Interviewer: The target is a ChrR-like cupin domain-containing protein from Alcaligenaceae: MEENTMGHGIAGGTGLAARNEAPELIRALDRDDERCWVPLAPGAWFYPMAFDVRNGVWHSVFRVAPGAQLPTHYHLGRVVGCTLRGRWHYRERDWEHRPGSYLLEVPGDSHTFEVIGEETVELFTVNEGGFLLLDERGDVTGITDVLLRLEQARAHYERVGLGRAAIDSLIR

The starting binder is a nanobody, numbered sequentially along its chain: EVQLVESGGGLVQAGGSLRLSCAASGSTFNRFERGWYRQAPGKQRVVVASISFLIPGMYSNSVKGRFTISRDNAKNTVYLQMNSLKPEDTAVYYCWLLGSNGRNYWGQGTQVTVSS

How does it sit?

Designer: Its CDR2 loop covers target Pro39 to Pro42 and reaches the helix bearing Arg159. CDR1 and CDR3 meet target Trp45, while the framework lies along target Pro66 to Gln69. All structures and outcomes here are computed estimates, not measurements.

Interviewer: Binder Phe32's backbone hydrogen-bonds to target Glu34, Glu33 rests against target Trp45, and Ser100 grazes target Asp32. Phe32Arg + Glu33Arg + Ser100Asp: good idea or bad?

Designer: Bad; predicted binding drops sharply. No reliable pose emerges, so contacts can't identify the culprit.

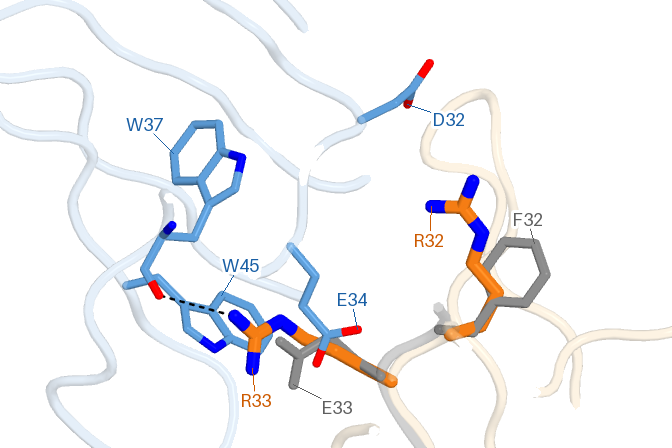
Phe32Arg and Glu33Arg near target Glu34 and Trp45, with old side chains gray, new ones orange and target residues blue. In every panel, a dashed line is a polar contact in that particular model; a bond that most other predictions lack is treated as absent in the text.

Interviewer: Binder Leu54 touches target Val160, and Asn104 hydrogen-bonds to target Thr120 and Glu118's backbone. Would Leu54Ser + Asn104Asp reinforce binding?

Designer: No, it's likely badly undermined, with no settled placement. Aspartate may be repelled by target Glu118 and Glu119.

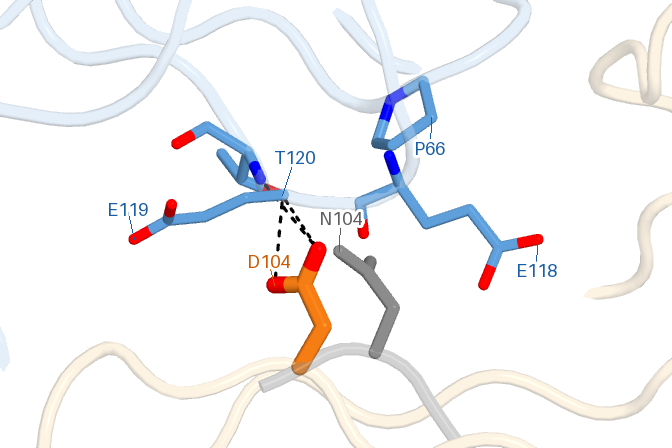
Asn104Asp near target Glu118, Glu119 and Thr120.

Interviewer: Binder Ser50, Leu54 and Asn101 meet target Pro42, Val160 and, faintly, Arg85. Is Ser50Ala + Leu54Tyr + Asn101Ile stronger or weaker?

Designer: Much weaker, by prediction. The mutant has no dependable pose to explain why.

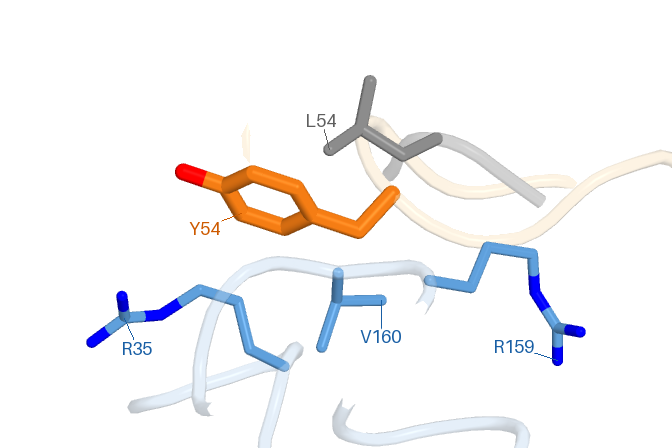
Leu54Tyr near target Arg35, Arg159 and Val160.

Interviewer: Binder Leu54 and Ile55 lean on the target's Arg159 helix, and Met58 spans target Pro39 to Pro42. Does Leu54Ser + Ile55Gly + Met58Ala bind more tightly?

Designer: No, about as tightly in the model, so the start stays. Gly55 almost lets go, while Ala58 retains target Ala41 and Pro42. The three large side chains seem dispensable.

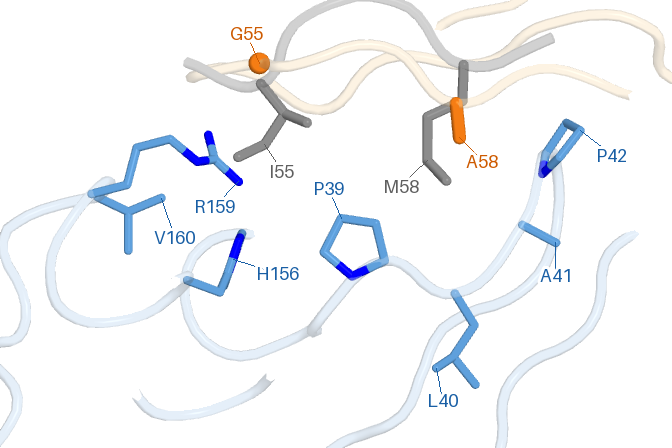
Ile55Gly and Met58Ala near target Pro39, Pro42 and Arg159.

Interviewer: Binder Arg31 brushes target Glu34, Ser50 meets target Pro42, and Ile55 contacts target Pro39, His156 and Arg159. Would Arg31Lys + Ser50Lys + Ile55Thr improve things?

Designer: Probably not; it looks far worse, with no convincing fit. Lysine may be too long beside target Pro42.

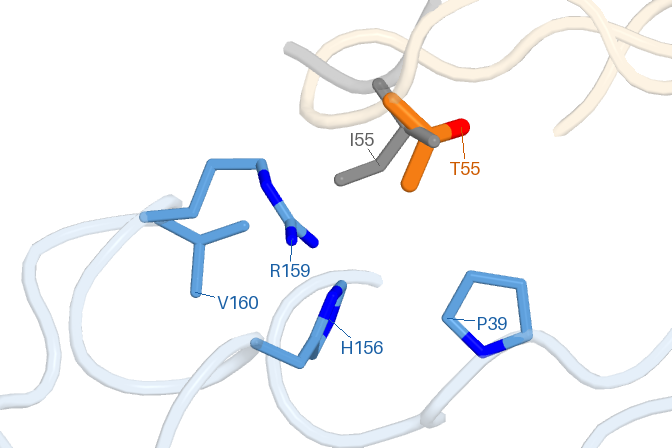
Ile55Thr laid onto the earlier pose, near target Pro39, His156 and Arg159.

Interviewer: Binder Glu33 and Ser50 lie against target Trp45 and Pro42. Is Glu33Arg + Ser50Trp an upgrade?

Designer: No, a large predicted downgrade, with placement uncertain. Either bulky replacement could crowd the interface.

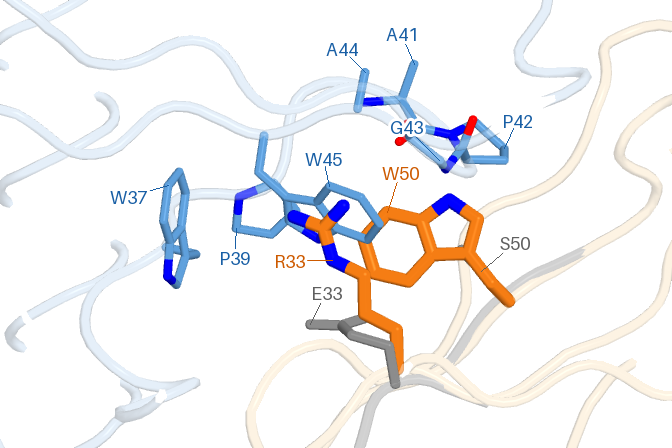
Glu33Arg and Ser50Trp laid onto the earlier pose, near target Pro42 and Trp45.

Interviewer: Binder Tyr59 skims target Pro42, and Asn104 holds target Pro66, Glu118 and Thr120. Is Tyr59Phe + Asn104Ser a good idea or a bad one?

Designer: Neither, really. Modelled binding holds steady, and neither swap is kept. Ser104 preserves the hydrogen bond to target Glu118's backbone, and gains elsewhere may offset its lost contacts.

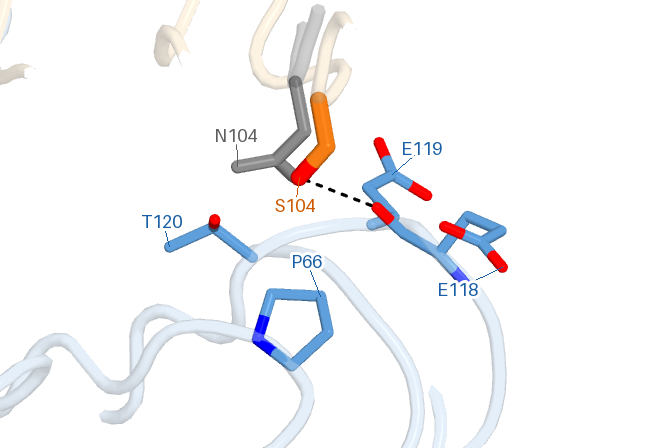
Asn104Ser near target Pro66, Glu118 and Thr120.

Interviewer: Binder Asn30 just reaches target Glu34, while Ser50 and, lightly, Tyr59 touch target Pro42. Might Asn30Arg + Ser50Arg + Tyr59Phe reinforce the interaction?

Designer: No, it's likely severely undermined, without a credible pose. Position 50 may need serine's small size and hydroxyl together, though no mutant isolates it.

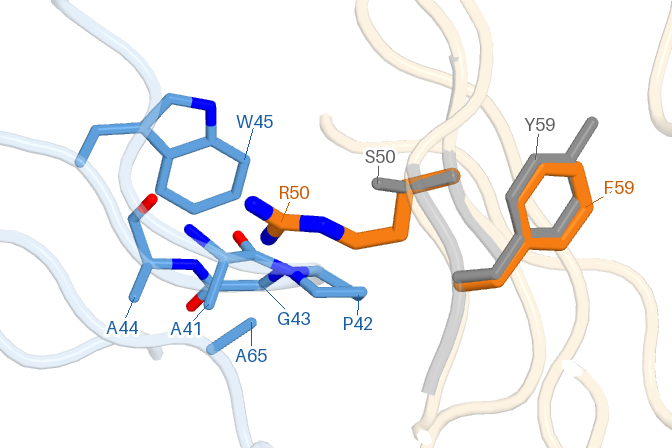
Ser50Arg and Tyr59Phe laid onto the earlier pose, near target Pro42 and Gly43.

Interviewer: Binder Leu54 contacts target Val160, Pro56 lacks a steady partner, and Asn101 grazes target Arg85. Is Leu54Ser + Pro56Val + Asn101Ser stronger or weaker?

Designer: Stronger, by prediction, and it becomes the best design so far. Ser54 and Val56 meet target Arg159. Ser101's backbone hydrogen-bonds to target Asp32 and Arg85, and binder Gly102's to target Thr120. CDR3 may sit better, but no single swap can be credited.

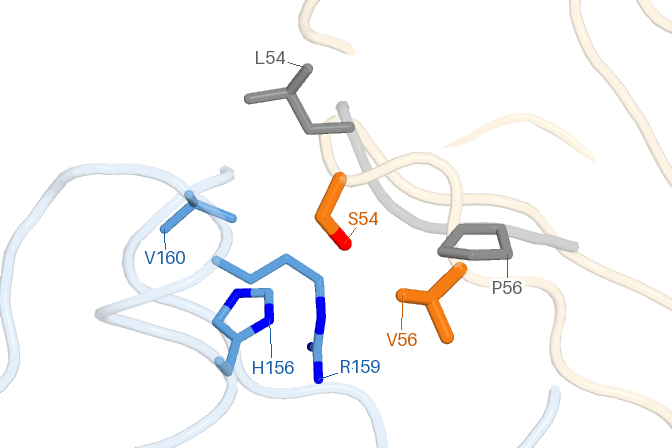
Leu54Ser and Pro56Val near target His156, Arg159 and Val160.

Interviewer: In that design, Ser52 has no consistent contact and Trp96 rests on target Trp45. Does Ser52Glu + Trp96Phe bind more tightly?

Designer: No, it's expected to bind far less tightly, with no clear pose. The glutamate might repel target Glu34.

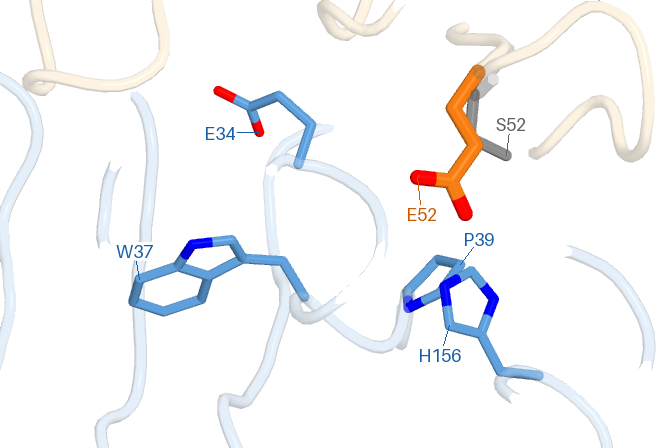
Ser52Glu near target Glu34, Trp37 and Pro39.

Interviewer: Binder Phe53 meets target Arg35 and Val160, Ser54 meets target Arg159, and Asn104 bonds to target Glu118 and Thr120. Would Phe53Tyr + Ser54Arg + Asn104Tyr help?

Designer: Probably not; it looks much worse. Tyr104 makes contact without those hydrogen bonds, and binder Arg45 loses its salt bridge to target Glu118. Added packing apparently can't replace these polar links.

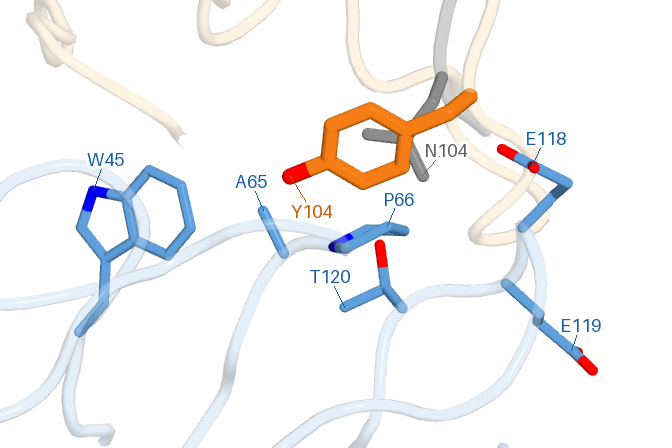
Asn104Tyr near target Pro66, Glu118 and Thr120.

Interviewer: Binder Arg31 now sits near target Arg35, Glu33 hydrogen-bonds to target Trp45, and Met58 covers target Pro39 to Pro42. Is Arg31Ile + Glu33Ala + Met58Val an upgrade?

Designer: Yes, a predicted upgrade, and all three carry forward. Ala33 still touches target Trp45, Val58 keeps target Ala41 and Pro42, and binder Phe32 settles against target Trp37, Trp45 and Arg63. That packing and reduced charge repulsion may outweigh contacts lost elsewhere.

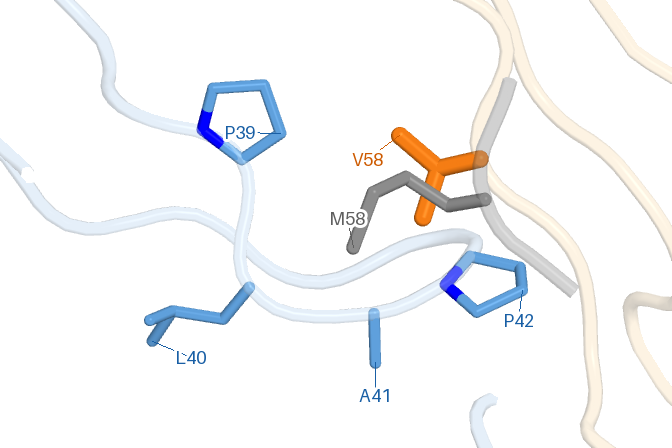
Met58Val near target Pro39, Ala41 and Pro42.

Interviewer: Binder Val56 now only brushes target Arg159, and Leu98 leans on target Trp45. Val56Phe + Leu98Gln: good idea or bad?

Designer: Good; computed affinity rises, making this the best design so far. Phe56 lies against target Pro39, His156 and Arg159. Gln98 hydrogen-bonds to target Arg63 and Thr120, and the backbones of binder Gly99 and Ser100 also engage that arginine. The ring plausibly fills space while the amide satisfies polar neighbours.

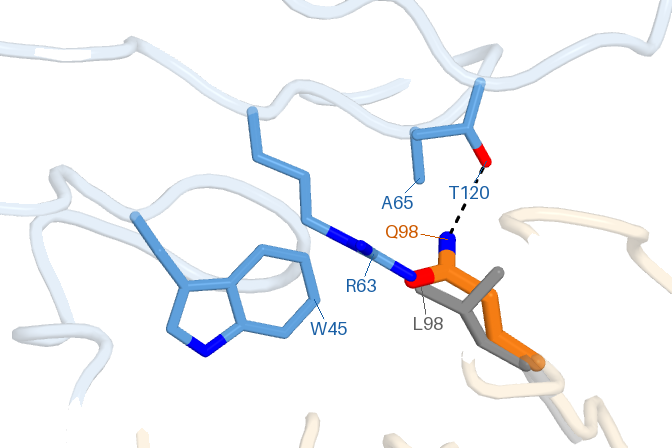
Leu98Gln near target Trp45, Arg63 and Thr120.

Interviewer: Binder Gln98 and Gly99 hold target Arg63, and Asn104 holds target Glu118 and Thr120. Would Gln98Leu + Gly99Lys + Asn104Asp reinforce binding?

Designer: No, it's likely greatly undermined, with no trustworthy pose. Leucine's side chain cannot hydrogen-bond, and both new charges may face like charges.

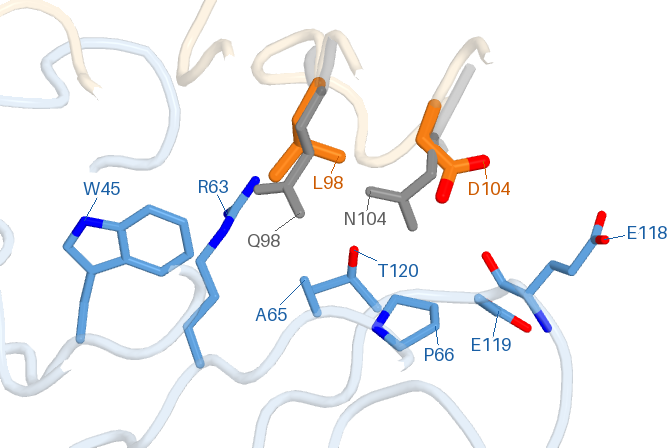
Gln98Leu and Asn104Asp laid onto the earlier pose, near target Arg63, Glu118 and Thr120.

Interviewer: With binder Gly99 and Asn104 making those same bonds, is Gly99Ser + Asn104Lys stronger or weaker?

Designer: Far weaker in the model. The binder shifts, with Ser99 grazing target Leu148 and Lys104 bonding to target Val140's backbone. The salt bridge to target Glu118 disappears. Presumably the original fit can't accommodate one or both swaps.

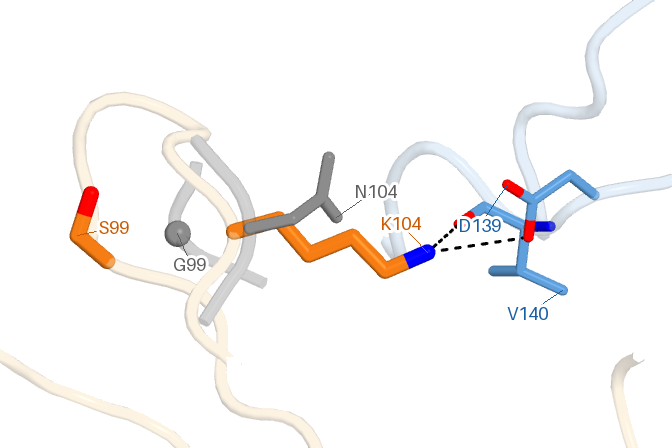
Gly99Ser and Asn104Lys with target Asp139 and Val140, the old binder laid onto the new pose.

Interviewer: Binder Ile55 now lacks a regular partner, while Phe56 meets target Pro39, His156 and Arg159. Does Ile55Asn + Phe56Glu bind more tightly?

Designer: No, predicted binding is about equal, so neither is kept. Glu56 forms a salt bridge with target Arg159, perhaps compensating for the ring's packing.

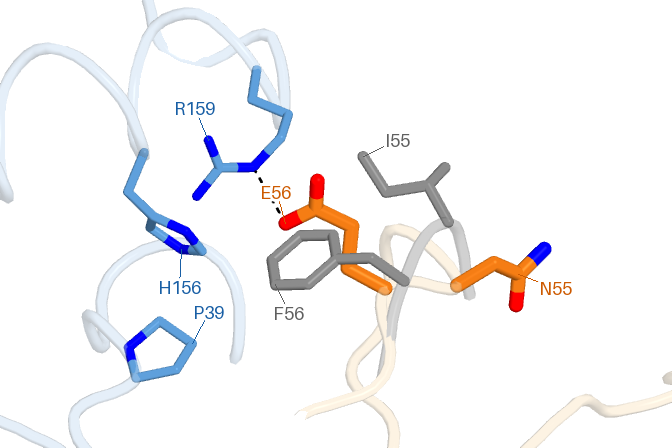
Ile55Asn and Phe56Glu near target Pro39, His156 and Arg159.

Interviewer: Binder Phe53 touches target Arg35 and Val160, Phe56 the target's Arg159 patch, and Val58 target Pro39, Ala41 and Pro42. Would Phe53Ile + Phe56Val + Val58Glu make it better?

Designer: Probably not; it looks unchanged and isn't kept. Val56 retains target Arg159, and Glu58 keeps valine's partners. New hydrogen bonds from binder Ser52 and Ile53's backbone to target Glu34 may balance the lost packing.

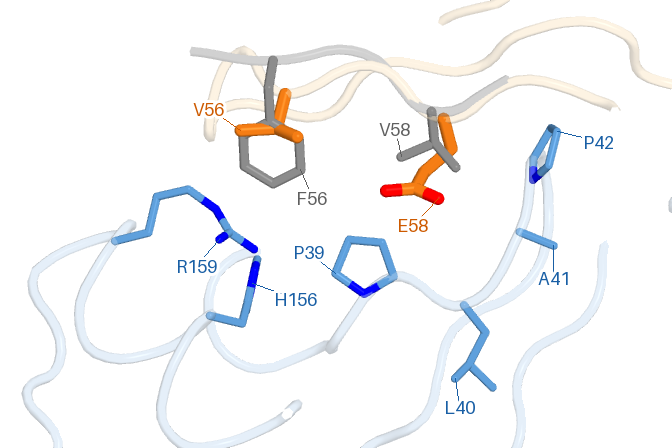
Phe56Val and Val58Glu near target Pro39, Pro42 and Arg159.

Interviewer: Which design is best overall?

Designer: The one carrying Arg31Ile + Glu33Ala + Leu54Ser + Pro56Phe + Met58Val + Leu98Gln + Asn101Ser, predicted to bind far better than the start, with a confidently modelled interface: EVQLVESGGGLVQAGGSLRLSCAASGSTFNIFARGWYRQAPGKQRVVVASISFSIFGVYSNSVKGRFTISRDNAKNTVYLQMNSLKPEDTAVYYCWLQGSSGRNYWGQGTQVTVSS

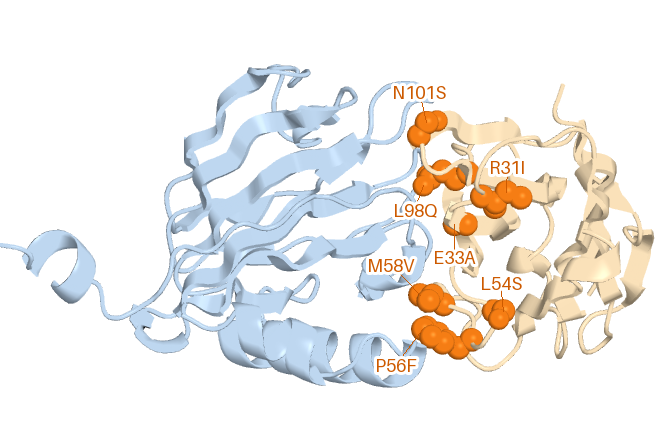
The final complex, target pale blue and binder pale orange, with side chains differing from the start as orange spheres.

Interviewer: What does this target want from a binder?

Designer: The predictions favor hydrophobic packing beside a hydrogen-bond network, though the swaps came in groups, so individual preferences are inferred. Aromatic Phe32 and small Ala33 suit target Trp45. The neutral amides Gln98 and Asn104 suit target Arg63, Thr120 and Glu118's backbone. In the framework, Tyr37 and Val47 hold the target's Pro66 loop, and Arg45 pairs with target Glu118.

Binder positions 53 to 58 look more forgiving: Phe56 and Val58 fit well, but glutamate appears tolerable at either. The predictions favor keeping binder Ser50 and Ser52, and avoiding arginine at 33, replacements for Gly99, and charged or bulky side chains at 104.